Scientist: The site on UPF0223 protein LMHCC_1569 from Listeria monocytogenes mixes greasy side chains, charged helical surface and exposed backbone. How does an antibody cover the nonpolar parts while satisfying the polar ones?

The target is: MEYSYPLNPDWTTEEMTIVVQFLEAIERAYEKGIDTQELKDKYRAFKHVVPAKGEEKRIGIDFEKASGYSAYKVMQLVKNATTSKIKMQP

The starting Fv, numbered sequentially along each chain, is: VH: QVQLVQSGAEVKKPGASVKVSCKGSGYFSKHLAIHWVRQAPGQRLEWIGEIPLSDGKTKYNQKFKGRVTLTVDISASTAYMELSSLRSEDTAVYYCARSFAKPLFLRRFTIWGQGTLVTVSS VL: DVVMTQSPLSLPVTPGEPASISCRSSQSLQIRKNLNALNWYLQKPGQSPQLLIYGAFIRKSGVPDRFSGSGSGTDFTLKISRVEAEDVGVYYCMQAYQTPYTFGQGTKVEIK

Folding the sequences together gives this model.
Amino acid sequence: MEYSYPLNPDWTTEEMTIVVQFLEAIERAYEKGIDTQELKDKYRAFKHVVPAKGEEKRIGIDFEKASGYSAYKVMQLVKNATTSKIKMQP
Amino acid sequence: QVQLVQSGAEVKKPGASVKVSCKGSGYFSKHLAIHWVRQAPGQRLEWIGEIPLSDGKTKYNQKFKGRVTLTVDISASTAYMELSSLRSEDTAVYYCARSFAKPLFLRRFTIWGQGTLVTVSS
Amino acid sequence: DVVMTQSPLSLPVTPGEPASISCRSSQSLQIRKNLNALNWYLQKPGQSPQLLIYGAFIRKSGVPDRFSGSGSGTDFTLKISRVEAEDVGVYYCMQAYQTPYTFGQGTKVEIK
């Protein structure tokens, strides 16, 4: 069976949950939209687990390659957000 | 929003075939796969197979080998399951479900169709 | 095929009380440290299944905190800390380790 693992095997279950839930928030931003504050909070938690920008970029690229969803583009939209909801265009 | 909408209920005689459709709305991309799962009355869920939207390389539960064919029409955003040589034991609700084609974290079925009842009786 | 065994198969619960469902697999579902290919689904009466938990412990977005998953290898548990009326239905564990993907028998949770 083939598995793609964009996750660090040294993470605790709590750390893995935080990272996975941030990536799920990126999915929601594309699929049905997500509350801006919720996304900011999940990103903040993610950055505590993945403080290094290089690793953050690698995770985002691996995730986009597998899912088609860009964490980078979502977070750019959040950076400039004037609305309470983030929804990416298809 | 992402939804999977299935074709309506079918009544078939033993030996016939049935073809169930599953139309995706919203995001329906090459990064996804459609799975088929059935549930006979009072029984557990049973996985039938999967078809990735990227390459169409199906995988089947060997229990159904030779009787099931999964296809997809990308232009119509619709997946199909055809089951042939029907028996009374094939009476079940048939579901389509979506996952990512690649197991990002783990294979999981995040969106399900509403189900299609197929009744096989003489 | 990987055999999935749930217990109990029927679980009547008084609202507000906890519930616990066990799932055992015939082989390890551990892919690597802290990564187990085990999902939990709820099928409410008359509805399609819905994903609750994946990776043994990760709650899907929108699933209430009263649901928690744990376990590793061959033994897994779903807990509901305080059962509510909308929690009734049949709970299934599913292994996503290898094809064919397989489900447990289901645990019917109902209000007593």

Colleague: Every structure and outcome here is computed, not measured. At the start, the third heavy-chain loop lays hydrophobic residues against the target, while heavy-chain Arg98 and Arg108 pair with target Glu31 and Glu27. The light chain covers the target's N-terminal stretch and the helix bearing Val20 and Glu24.

Scientist: What does heavy-chain Phe100→Asn do in that third loop?

Colleague: It ranks worse, so the start remains the working design. The ring lies against target Glu27, Ser67 and Tyr69, whereas asparagine only grazes Glu27. A small polar amide probably cannot replace that broad surface.

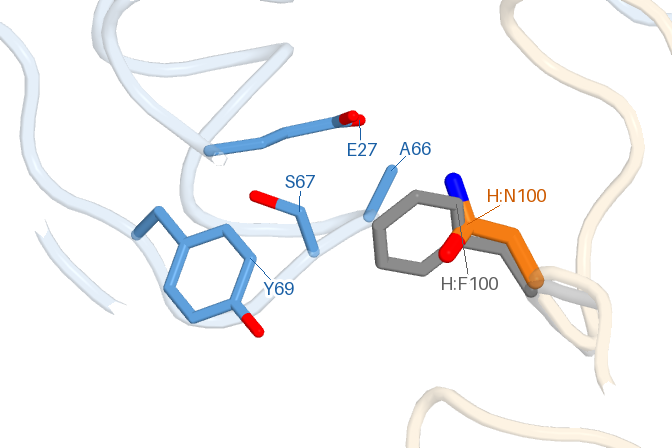
Heavy-chain Phe100→Asn near target Glu27, Ser67 and Tyr69, with the old side chain gray, the new one orange and target residues blue. In every panel, a dashed line is a polar contact in that particular model; only those that persist from model to model count as bonds in the text.

Scientist: And heavy-chain Lys102→Asp, in the same loop?

Colleague: Predicted affinity rises slightly, and the substitution is kept. Lysine has no steady partner, while aspartate rests against target Ala66. Its shorter length or opposite charge may suit the loop, but other contacts come and go, leaving the cause uncertain.

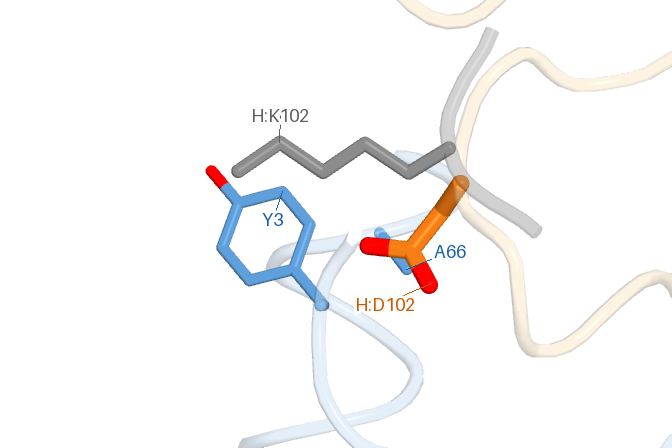
Heavy-chain Lys102→Asp beside target Tyr3 and Ala66.

Scientist: What about heavy-chain Asp102→Lys together with Arg32→Gly in the first light-chain loop?

Colleague: That candidate ranks worse and is dropped. Lysine now forms a salt bridge with target Glu2 and touches Ser4 as well as Ala66. Glycine trades arginine's faint contact with target Tyr5 and Leu7 for a brush with Tyr3. Meanwhile, heavy-chain Phe105 loses target Phe63 and Ala66, which may outweigh the new charge pair. Neither substitution can be blamed alone.

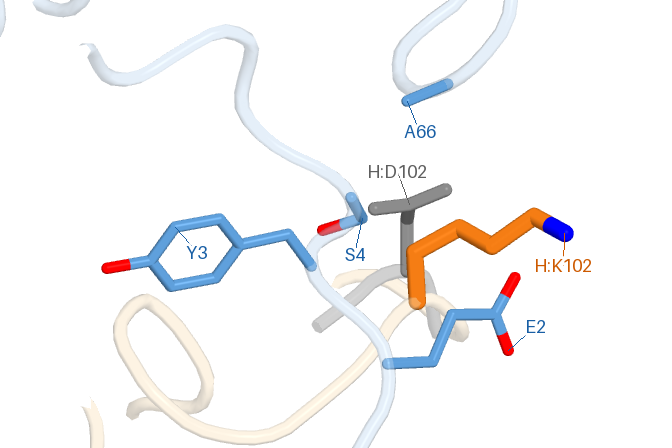
Heavy-chain Asp102→Lys with target Glu2, Ser4 and Ala66.

Scientist: How does heavy-chain Pro103→Lys fare?

Colleague: It ranks about the same, so proline stays. Both residues lean on target Tyr3, and lysine adds a hydrogen bond to it through its own backbone. That bond brings no evident benefit.

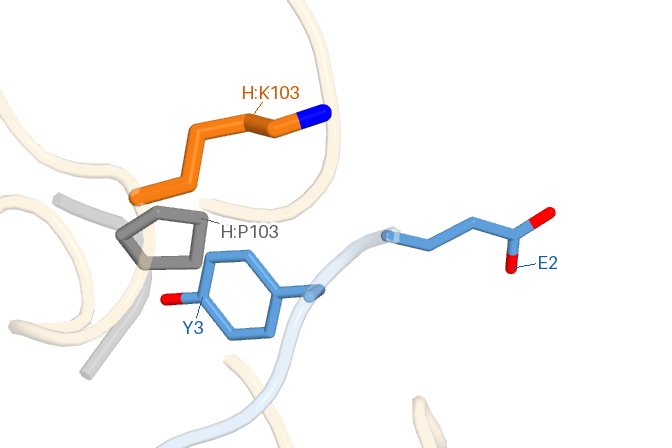
Heavy-chain Pro103→Lys next to target Glu2 and Tyr3.

Scientist: What happens with Ile58→Trp in the second light-chain loop?

Colleague: Predicted affinity falls, and isoleucine is retained. It sits against target Thr17 and Val20. Tryptophan keeps those, reaches Met16 and hydrogen-bonds to Thr17, but neighboring light-chain Arg59 loses its backbone bond to target Gln21. The bulky indole may shift the loop on the helix.

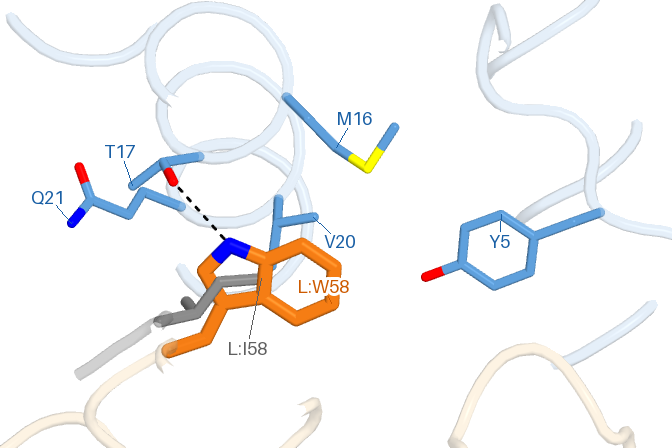
Light-chain Ile58→Trp with target Met16, Thr17, Val20 and Gln21.

Scientist: Back in the third loop, what of heavy-chain Phe105→Lys?

Colleague: It ranks far worse and is discarded. In the working design, the ring nestles among target Glu27, Phe63, Ala66 and Ser67. With lysine, the prediction settles on no reliable arrangement, so its contacts cannot be read. A flexible, charged chain is plausibly a poor replacement on this partly nonpolar patch.

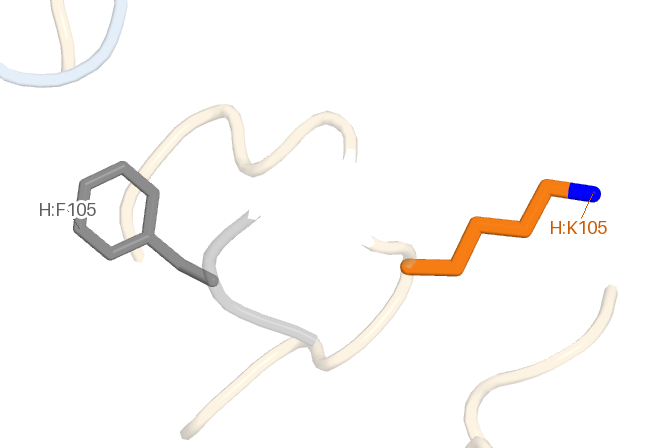
Heavy-chain Phe105→Lys, with the old binder overlaid on the new pose and no target residue close enough to draw.

Scientist: And its neighbor, heavy-chain Leu106→Phe?

Colleague: This ranks better and joins the working design. Leucine only skims target Tyr5, whereas phenylalanine meets Val20. The larger ring probably reaches hydrophobic surface that leucine misses, though heavy-chain Tyr27 also gains contact with target Tyr69 and Pro90.

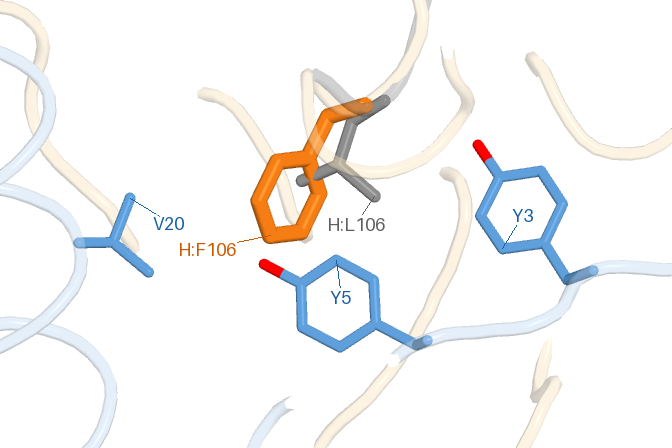
Heavy-chain Leu106→Phe among target Tyr3, Tyr5 and Val20.

Scientist: What follows from heavy-chain Leu104→Thr?

Colleague: Predicted affinity falls, so leucine stays. It spans target Tyr5, Pro6, Leu7 and Phe63, linking the N-terminal stretch to a helix. Threonine touches only Ser4 and Tyr5, and seems too short and polar to bridge that greasy surface.

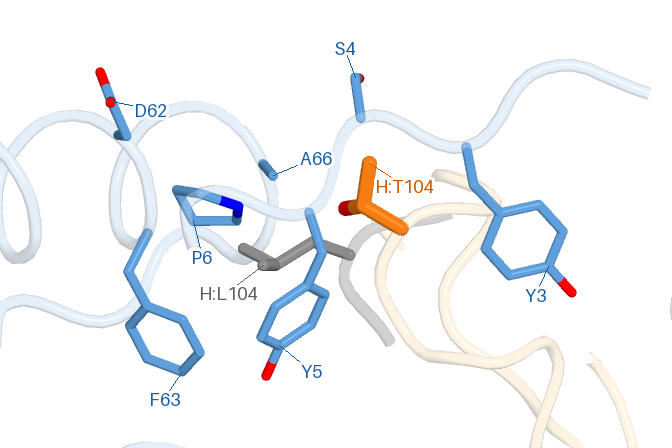
Heavy-chain Leu104→Thr with target Ser4, Tyr5, Pro6 and Phe63.

Scientist: And heavy-chain Leu104→Met?

Colleague: The ranking is essentially unchanged, and leucine again stays. Methionine keeps target Tyr5, Pro6 and Phe63, exchanging Leu7 for Ala66. Taken with threonine, this suggests that nonpolar reach matters more than exact shape.

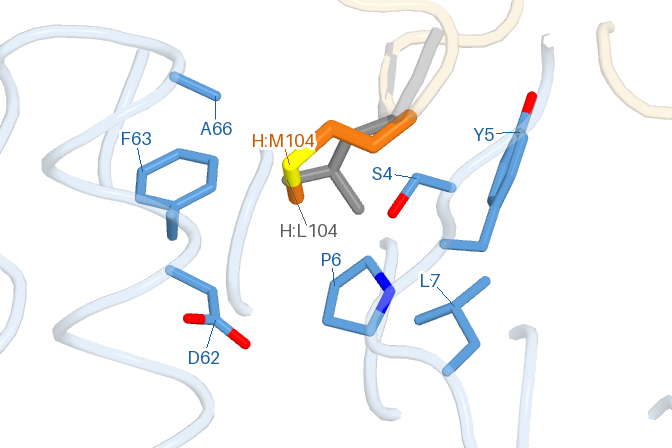
Heavy-chain Leu104→Met with target Tyr5, Pro6, Leu7, Phe63 and Ala66.

Scientist: What does heavy-chain Pro103→Lys do now that heavy-chain Phe106 is present?

Colleague: It ranks level again and is not adopted. Lysine preserves the contact with target Tyr3, touches Met1 and hydrogen-bonds to its backbone, while its own backbone bonds to Tyr5. Such bonds may merely replace those made with water.

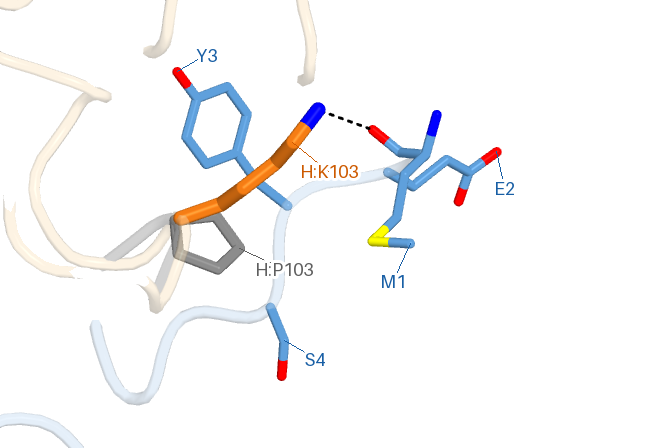
Heavy-chain Pro103→Lys beside target Met1, Glu2, Tyr3 and Ser4.

Scientist: How about heavy-chain Pro103→Ile with light-chain Arg32→Met?

Colleague: Predicted affinity holds about steady, so the pair is set aside. Isoleucine adds target Glu2 to proline's contact with Tyr3. Arginine hydrogen-bonds to the backbone of target Tyr5 and Leu7 and lies against Leu7 and Pro9; methionine keeps only the touch on Leu7. The substitutions could each be neutral or could cancel.

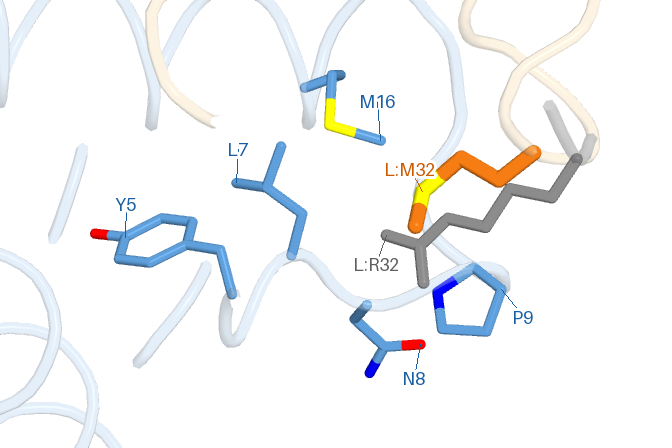
Light-chain Arg32→Met near target Tyr5, Leu7 and Pro9.

Scientist: And light-chain Arg32→Met with Lys60→Phe in the second light-chain loop?

Colleague: This candidate ranks slightly better, and both substitutions are carried forward. Methionine gives up arginine's hydrogen bonds but still covers target Leu7 and Pro9, suitable partners for a nonpolar chain. Phenylalanine settles against target Glu24, which lysine hardly reaches, perhaps covering its methylene groups. The gain cannot be assigned to either alone.

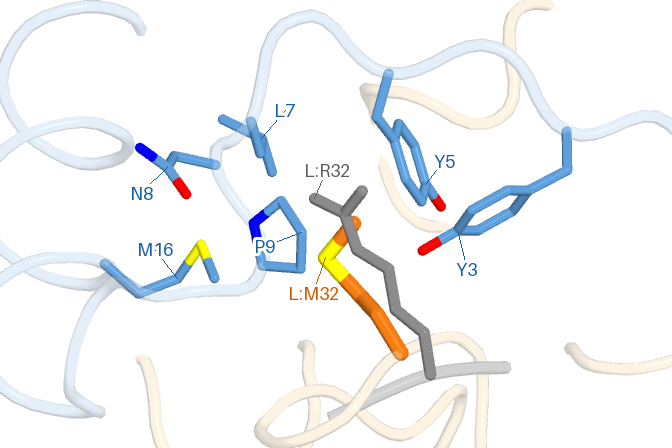
Light-chain Arg32→Met with target Tyr3, Tyr5, Leu7 and Pro9.

Scientist: From there, what does light-chain Met32→Leu do?

Colleague: It ranks about equally, leaving methionine in place. Leucine holds target Pro9 but loses Leu7, so that particular contact appears dispensable.

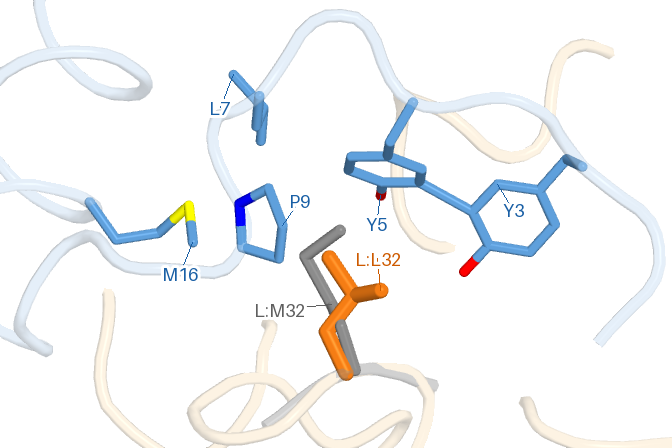
Light-chain Met32→Leu beside target Leu7 and Pro9.

Scientist: What about heavy-chain Pro103→Ser?

Colleague: Predicted affinity hardly moves, and proline remains. Here proline just brushes target Glu2, while serine touches Tyr3 and hydrogen-bonds to the backbone of Ser4. The position seems to accept quite different chemistries without rewarding extra contacts.

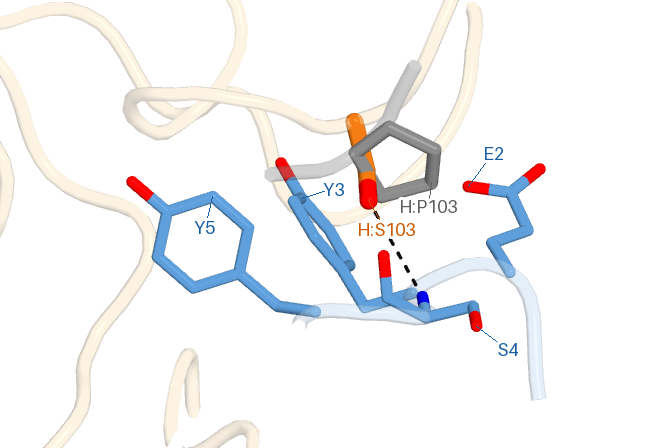
Heavy-chain Pro103→Ser with target Glu2, Tyr3 and Ser4.

Scientist: How does heavy-chain Phe100→Tyr fare alongside light-chain Met32→Val?

Colleague: The pair ranks far worse and is rejected. Tyrosine retains target Ser67 and Tyr69, adds Glu27 and hydrogen-bonds to Glu31. Valine keeps target Pro9 but loses Leu7, as leucine does without penalty. These contacts do not explain so large a fall. Burying the hydroxyl or accommodating valine's branched shape might be costly, but the effects are not separated.

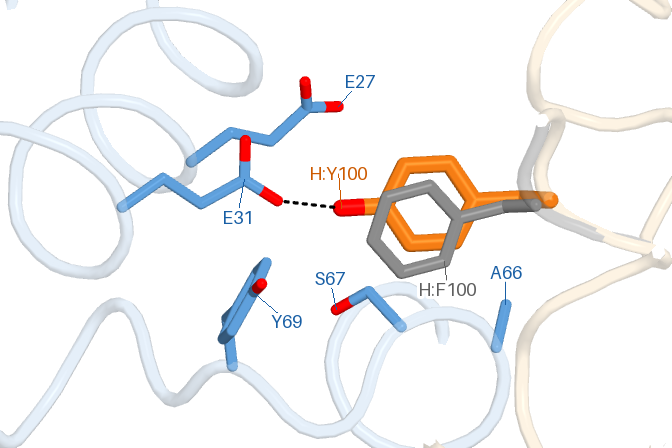
Heavy-chain Phe100→Tyr among target Glu27, Glu31, Ser67 and Tyr69.

Scientist: And heavy-chain Phe105→Tyr?

Colleague: Predicted affinity falls, so phenylalanine stays. The ring leaves target Glu27, Phe63, Ala66 and Ser67 for Ser4, Tyr5 and Pro6, and tyrosine hydrogen-bonds to the backbone of Ser4 and Tyr5. Heavy-chain Leu104 also loses target Pro6 and Leu7. As with lysine, added polarity seems ill suited to the original patch.

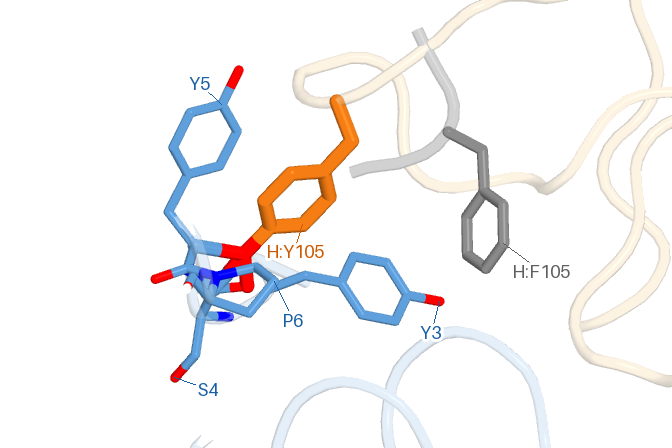
Heavy-chain Phe105→Tyr near target Ser4, Tyr5 and Pro6, with the old binder overlaid on the new pose.

Scientist: Which design is best overall?

Colleague: The one carrying heavy-chain Lys102→Asp and Leu106→Phe with light-chain Arg32→Met and Lys60→Phe. It ranks far better than the start, and its interface is predicted with confidence.

Its sequence is: VH: QVQLVQSGAEVKKPGASVKVSCKGSGYFSKHLAIHWVRQAPGQRLEWIGEIPLSDGKTKYNQKFKGRVTLTVDISASTAYMELSSLRSEDTAVYYCARSFADPLFFRRFTIWGQGTLVTVSS VL: DVVMTQSPLSLPVTPGEPASISCRSSQSLQIMKNLNALNWYLQKPGQSPQLLIYGAFIRFSGVPDRFSGSGSGTDFTLKISRVEAEDVGVYYCMQAYQTPYTFGQGTKVEIK

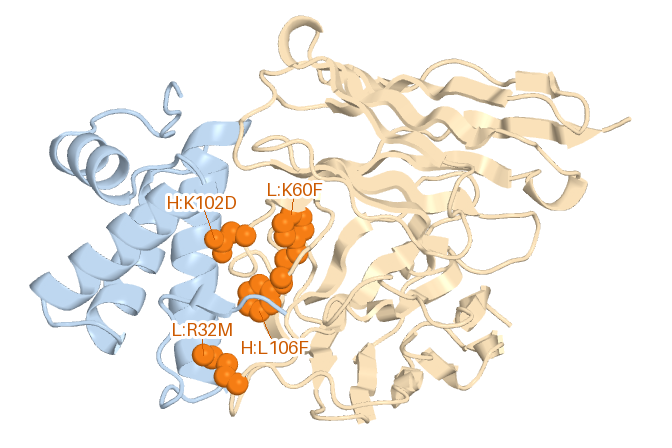
The whole final complex, with the target pale blue, the binder pale orange and side chains that differ from the start as orange spheres.

Scientist: So what does this target want from a binder?

Colleague: The predictions favor a hydrophobic core in the third heavy-chain loop. That means heavy-chain Phe100 against target Ser67 and Tyr69, heavy-chain Phe105 against target Phe63 and Ala66, and leucine or methionine at heavy-chain 104 between target Pro6 and Phe63. They also favor heavy-chain Phe106, although its direct contact does not persist in the final model, and slightly prefer heavy-chain Asp102. Heavy-chain 103 is permissive.

Around that core, heavy-chain Arg98 and Arg108 pair with target Glu31 and Glu27, while light-chain Tyr54 and Ser61 hydrogen-bond to target Glu24, though no candidate tests these. Light-chain Ile58 suits the helix at target Val20, and light-chain Met32 with Phe60 is modestly favored, with leucine serving about as well as that methionine.

The predictions argue against small polar residues at heavy-chain 100 or 104, lysine or tyrosine at heavy-chain 105, tryptophan at light-chain 58, and combining heavy-chain Tyr100 with light-chain Val32. They favor preserving the nonpolar fit over adding hydrogen bonds at its expense.